User: The target is a type II toxin-antitoxin system RelE/ParE family toxin from Bacillota.

Target sequence: MAKYRICYTRDAVDDLDSIFDYISEDNRIAAANMLERIENSILKLAGNPRMGSVLPANDLSLVEPGYRRIVVNPYLIFYRIGKDEIFISRILHCRQDWMNLLFETGFENV

Starting minibinder: SKEELKNEMVGQMKEKGMSQELIDIFIKSFREWSEFFENIIKELKEQGPELFSEEDEKILNLIFVLIMTKIFNQLVPKHEKLKAQ

This is the structural model for those sequences.
């Protein structure tokens, strides 16, 4: 039985909190429904870890290799596959500067 | 169009005398990111257009351009740094 454990980063938890708070200002039921849609889609990764598209990687890439994403409109969910884990890295709106937000902490200017 | 943008950026790289190796890396990155963004836009539209407007699509296309500009700018300082020596 090849089921992966879902692990949320601190940033991903903060992202979920921000999404809930933002939507809740206008509609608390819509906020709960959106989080449920996001969580249900993430849970599918436990049995199908490669369902998300791989982010481009190149020799000059701003993006670390191995990142994948799934879409839960209007959000993009970025993750990586470990040995027995799926690490949920970020949950960001499609209009956000998600490239910079995703990799600001993953890149060091050395 | 994306093809026109690619041709313009590649043209600028050639005018700066950049190596074909660097130009090929840029073209490969351009193709891969273009396909990635096309797939995101497709998936957002398939999940329901009520949460994904024409303005959202324009913003995503702008983010694509900004990524390609960032990649371009990583290549140009390498070349210009060598010229300044």
């Amino acid at each position: 039985m090849a089921k992966y454990r879902i692990c949320y980063t601190r940033d991903a938890v903060d992202d979920l909190d921000s999404i809930f708070d933002y939507i809740s200002e206008d509609n608390r039921i819509a906020a709960a429904n959106m989080l449920e849609r996001i969580e249900n889609s993430i849970l599918k990764l436990a049995g199908n870890p490669r369902m998300g598209s791989v982010l481009p990687a190149n020799d000059l890439s701003l993006v670390e290799p191995g990142y994948r994403r799934i879409v839960v409109n209007p959000y993009l969910i970025f993750y990586r596959i470990g040995k027995d884990e799926i690490f949920i890295s970020r949950i960001l709106h499609c209009r956000q500067d998600w490239m910079n937000l995703l990799f600001e902490t993953g890149f060091e200017n050395v | 169009s994306k093809e026109e943008l690619k041709n313009e950026m590649v043209g600028q790289m050639k005018e700066k005398g950049m190596s074909q190796e660097l130009i090929d890396i840029f073209i490969k990155s351009f193709r891969e990111w273009s396909e990635f963004f096309e797939n995101i836009i497709k998936e957002l539209k398939e999940q329901g257009p009520e949460l994904f407007s024409e303005e959202d699509e324009k913003i995503l296309n702008l983010i694509f351009v900004l990524i390609m500009t960032k990649i371009f700018n990583q290549l140009v300082p390498k070349h210009e740094k060598l010229k300044a020596q």

Every structure and outcome here is a computed prediction, with nothing measured in a lab. What does E32L do in the binder?

Reply: It ranks about the same as the starting design, which remains the template. On the binder's second helix, glutamate and leucine both rest against target P56, so that contact does not seem to need a charge.

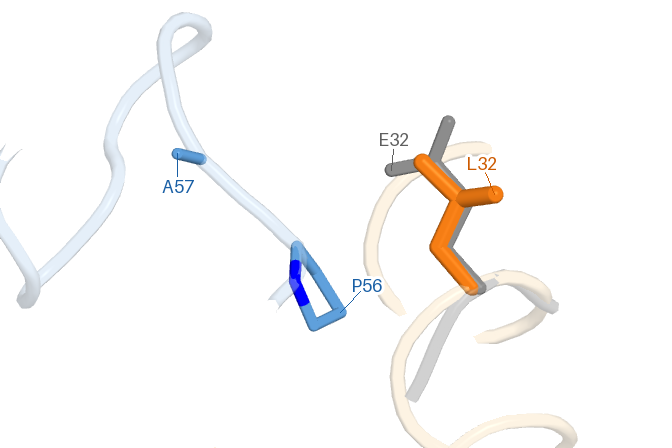
E32L beside target P56 and A57, with the old side chain gray, the new one orange and target residues blue. Each close-up shows one of several predicted models, with close polar atoms joined by dashes; only those that persist from model to model count as bonds in the text.

User: What about Q47L, at the end of that helix?

Reply: This is predicted to weaken binding greatly. Binder Q47 lies against target V71 and N73 and hydrogen bonds to their backbone. Leucine's side chain cannot make those bonds, which may be why the design has no reliable placement on the target.

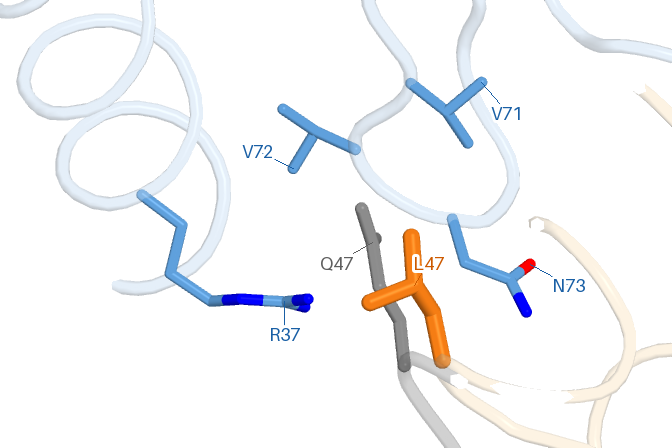
Q47L with target V71, V72 and N73.

User: How does W33M fare?

Reply: It ranks lower. In helix 2, binder W33 spans target P56, V63 and M99, whereas methionine reaches only P56. The broad ring is probably needed to bridge these nonpolar side chains.

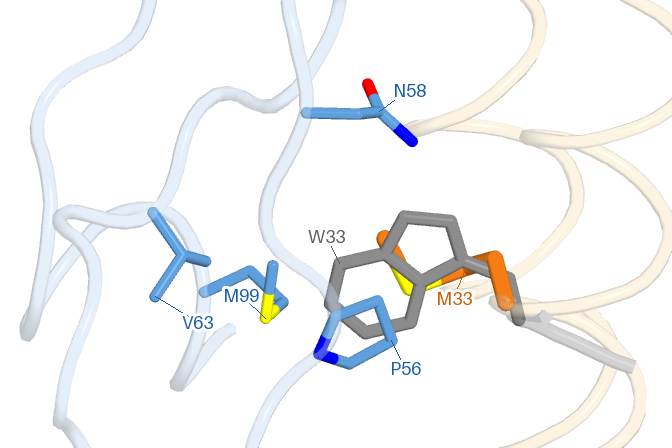
W33M among target P56, V63 and M99.

User: And I63R, in helix 3?

Reply: The design is a better predicted binder and becomes the template. Binder I63 only grazes target C94, R95, Q96 and W98. Arginine hydrogen bonds to the backbone of target R95 and Q96, lies along Q96 and D97, and forms a salt bridge with D97. Binder D56 also picks up target C94. A long, positive side chain appears to suit this loop's backbone oxygens and acidic group.

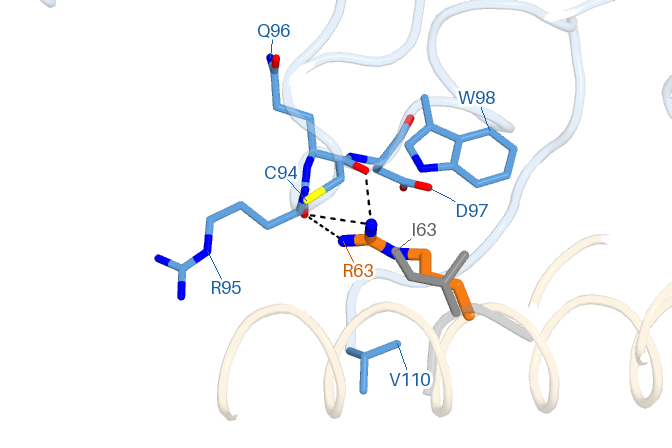
I63R alongside target R95, Q96 and D97.

User: With R63 in place, what does Q47W do?

Reply: It is predicted to weaken binding. Tryptophan still touches target N73, but gives up glutamine's contact with V71 and the backbone hydrogen bonds to both. Extra bulk seems a poor substitute for a well-placed amide.

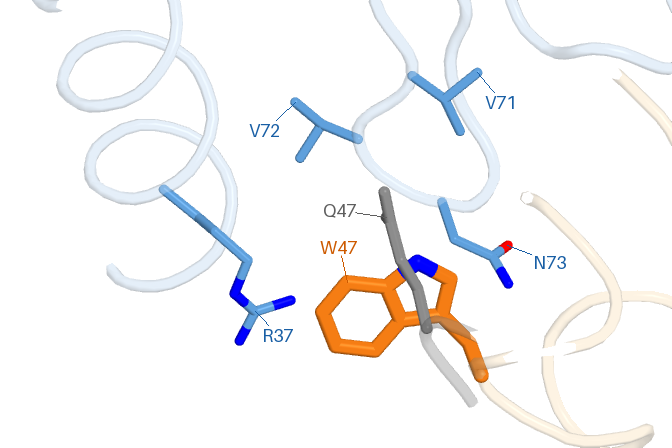
Q47W near target V71, V72 and N73.

User: What happens with F36I?

Reply: The design ranks far lower. From the middle of helix 2, binder F36 touches target V54, L55, P56, R69 and W98. Isoleucine keeps only L55 and P56, and binder Q74 also loses target L62. The shorter, branched side chain apparently cannot fill the space that the ring occupies.

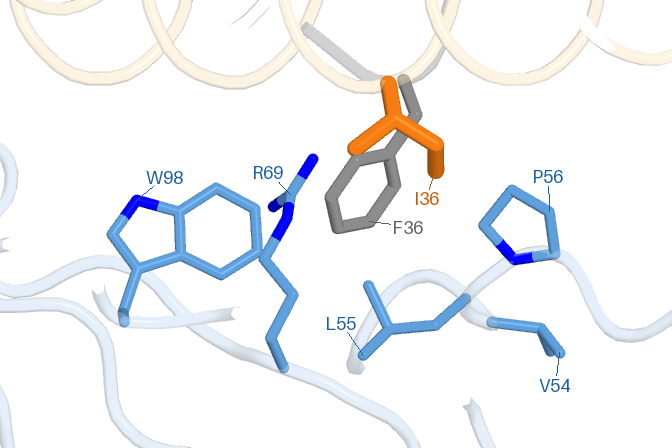
F36I amid target V54, L55, P56, R69 and W98.

User: How about Q47Y?

Reply: It makes a poorer predicted binder. Tyrosine stays against target V71 and N73, yet lacks glutamine's hydrogen bonds to their backbone. With leucine and tryptophan also ranking lower, those bonds look like the important feature of this position.

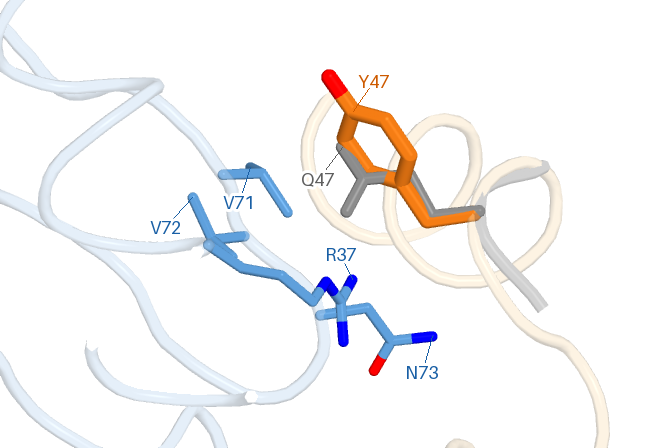
Q47Y next to target V71, V72 and N73.

User: What is the effect of E32M?

Reply: Predicted binding is essentially unchanged, so the template keeps E32. Methionine leans on target P56 just as glutamate does. Elsewhere, binder R63 loses its salt bridge to target D97 and binder Q74 leaves target L62, with no evident cost.

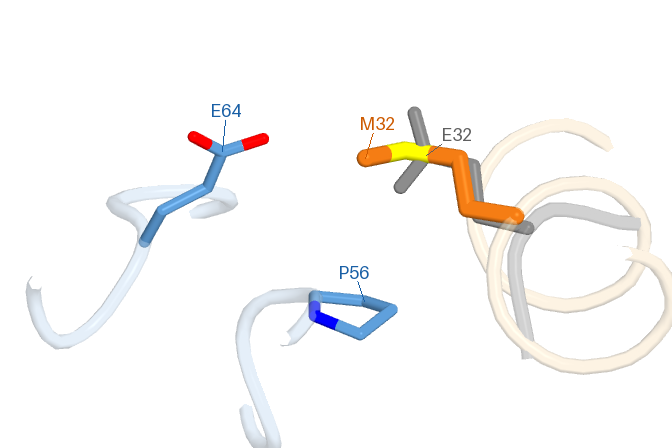
E32M with target P56 and E64.

User: And K78M?

Reply: It ranks level with the template and is not kept. Late in helix 3, lysine and methionine alike merely brush target L60, so a more hydrophobic side chain probably has little to work with.

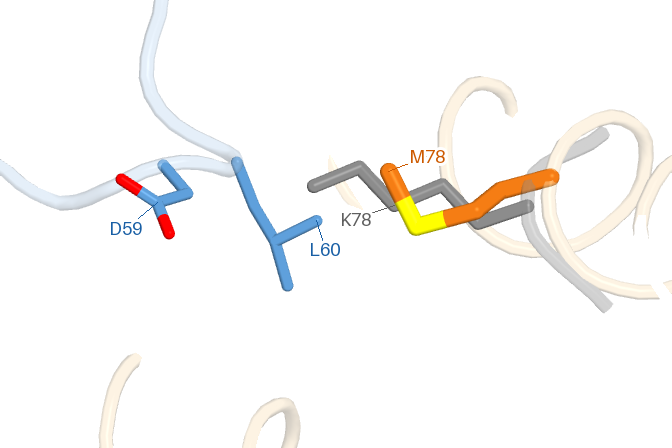
K78M near target D59 and L60.

User: What does L66F do?

Reply: The ranking hardly moves, and the template stands. Neither leucine nor phenylalanine holds a consistent target contact from this helix 3 position. Binder Q74 shifts from target L62 to L60, to no apparent effect.

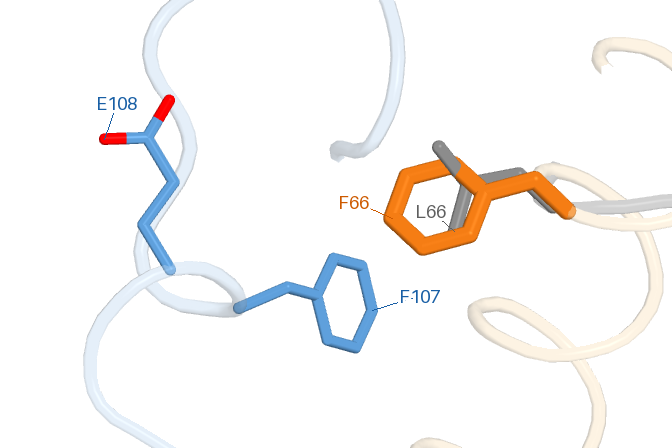
L66F with target F107 and E108.

User: How does F36Y compare with the template?

Reply: It ranks lower. Tyrosine retains the contacts with target L55, P56, R69 and W98 and adds a hydrogen bond to R69, but loses V54. The hydroxyl may be awkward to accommodate in this largely nonpolar site. Taken with F36I, this suggests that the ring matters and that an added hydrogen bond need not pay for a changed fit.

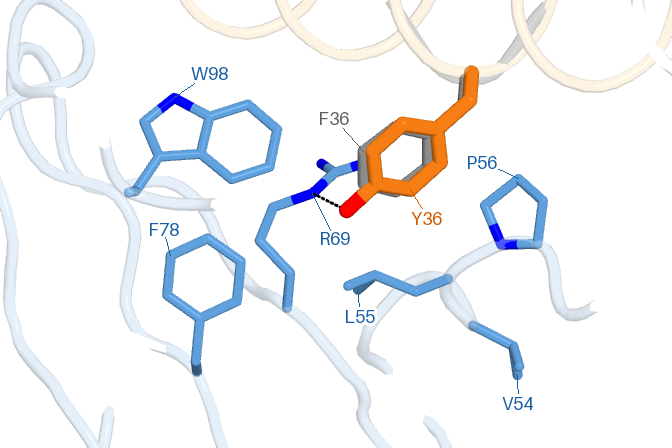
F36Y among target V54, L55, P56, R69 and W98.

User: What about F52V, in the loop between helices 2 and 3?

Reply: It is about as good a predicted binder as the template, which stays as it is. Binder F52 rests on target C94, while valine only skims target N73. Binder K70 gains a hydrogen bond to target N100, but binder D56 loses target C94 and binder R63 loses its bond to the backbone of target Q96. The ring here seems dispensable.

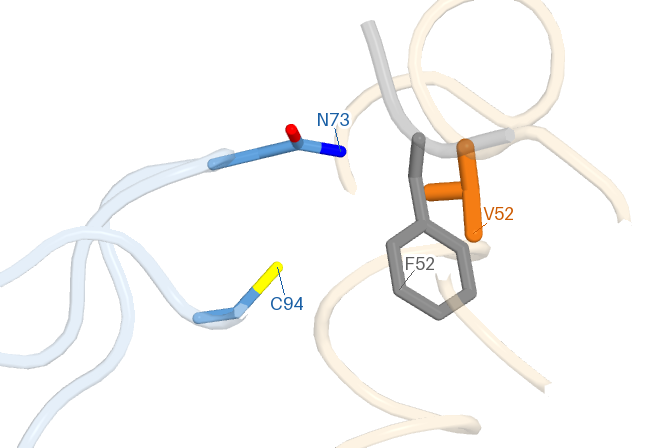
F52V beside target N73 and C94.

User: And I40R?

Reply: That change is predicted to weaken binding severely. In helix 2, binder I40 nestles against target R69, L76 and W98. With arginine, the prediction settles on no dependable arrangement, so its contacts cannot be read. A likely cause is forcing a long, positive side chain into a hydrophobic patch beside the target's own positive R69.

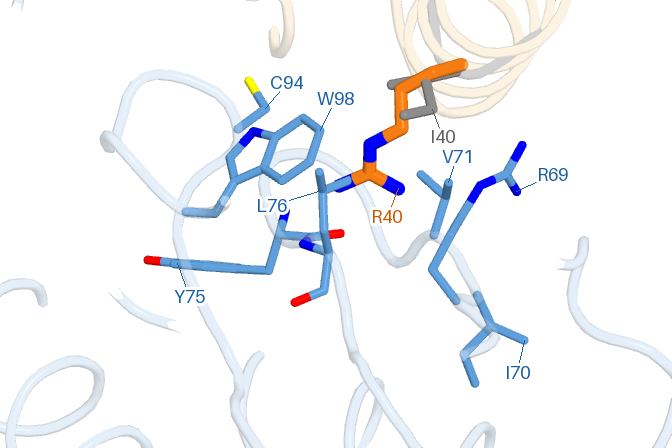
I40R, laid onto the earlier design's pose, with target R69, L76 and W98.

User: What comes of L66Q?

Reply: The design ranks higher, so the template now carries I63R/L66Q. Like leucine, glutamine makes no lasting contact with the target. Meanwhile, binder D56 loses target C94, and binder R63 loses its backbone bond to target Q96 and its salt bridge to D97. The contacts do not explain this gain.

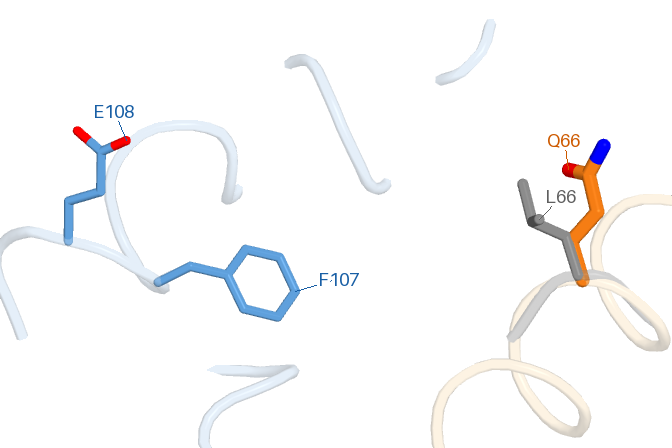
L66Q with target F107 and E108.

User: On that template, what does Q74Y do?

Reply: It leaves predicted binding much the same and is not carried forward. In helix 3, binder Q74 now touches target L60 and hydrogen bonds to its backbone, while tyrosine only glances off target L60 and L62. Binder I25 gains contact with target L60, and binder D56 stops packing against target R95. The glutamine's bond does not appear essential.

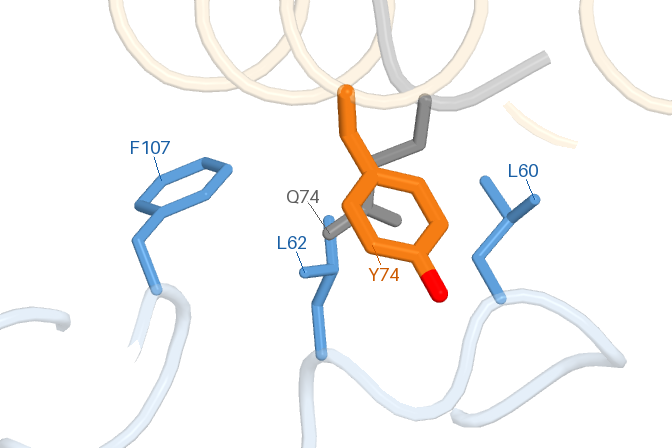
Q74Y near target L60, L62 and F107.

User: How does L44P turn out?

Reply: The result is a poorer predicted binder. Late in helix 2, binder L44 fits against target V71, N73, P74 and C94, and its backbone hydrogen bonds to N73. Proline holds none of these. Binder I40 also loses target W98, while binder E43 loses its packing and Q47 its hydrogen bond at target V71.

New contacts appear, from binder K45 to target V71 and as salt bridges from binder E46 and E50 to target K44 and R37, respectively. Proline tends to disrupt helices, so it plausibly displaces this whole stretch.

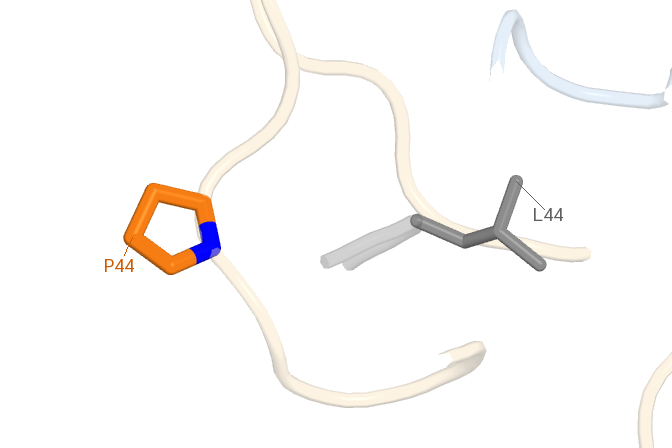
L44P, with the old binder laid onto the new pose and no target residue close enough to draw.

User: What about D56Y?

Reply: It is predicted to weaken binding. Early in helix 3, binder D56 lies against target R95 and forms a salt bridge with it. Tyrosine touches target P74, H93, C94 and R95 but cannot pair charges, and binder F52 loses target C94. The salt bridge may be worth more than the wider contact.

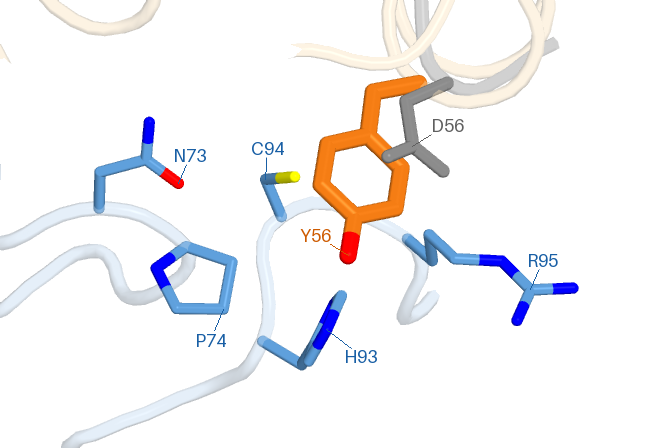
D56Y alongside target P74, H93, C94 and R95.

User: And L44M?

Reply: This change is predicted to strengthen binding and joins the template. Methionine preserves leucine's contacts with target V71, N73, P74 and C94, along with the backbone hydrogen bond to N73, and also reaches target L76. Binder D56 regains target C94. The longer, flexible side chain probably fills this hydrophobic site more completely.

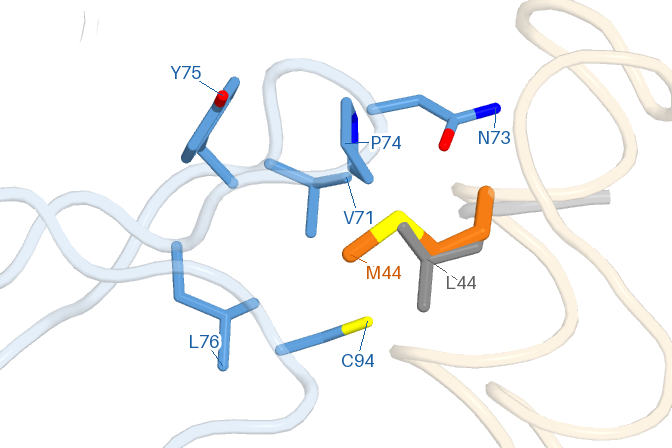
L44M among target V71, N73, P74, L76 and C94.

User: Which design ranks highest overall?

Reply: I63R/L66Q/L44M does. It is a far better predicted binder than the start, and its interface is modelled with confidence.

Final sequence: SKEELKNEMVGQMKEKGMSQELIDIFIKSFREWSEFFENIIKEMKEQGPELFSEEDEKILNLRFVQIMTKIFNQLVPKHEKLKAQ

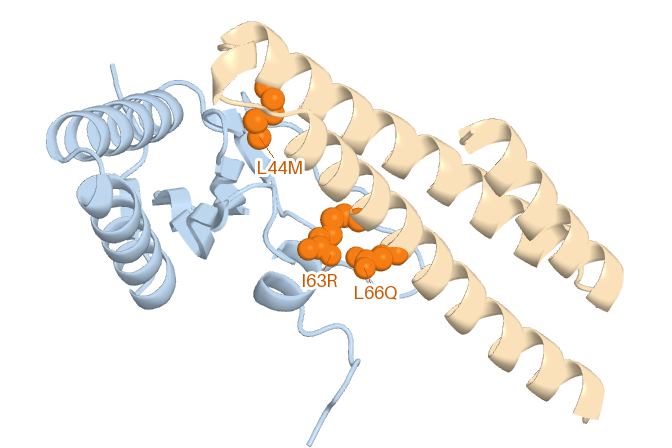
The final complex, with the target pale blue, the binder pale orange and the side chains of I63R/L66Q/L44M as orange spheres.

User: So what does this target want from a binder?

Reply: The predictions favor a hydrophobic face on binder helix 2. That means tryptophan at 33 across target P56, V63 and M99, phenylalanine at 36 between target V54 to P56, R69 and W98, and isoleucine at 40 against target R69 and L76. At 44 they prefer methionine, which reaches target L76 as well as V71 and C94.

Around that face, they favor specific polar partners: binder Q47 for the backbone of target V71 and N73, binder D56 for the charge of target R95, and binder R63 for the backbone of that same residue. Glutamine is also preferred at binder position 66, for no reason visible in the contacts. Binder positions 32, 52, 74 and 78 tolerate the changes tried.

The predictions argue against removing the rings at binder positions 33 and 36, adding a hydroxyl at 36, placing arginine at 40 or proline at 44, and trading the polar groups at 47 and 56 for hydrophobic or aromatic bulk.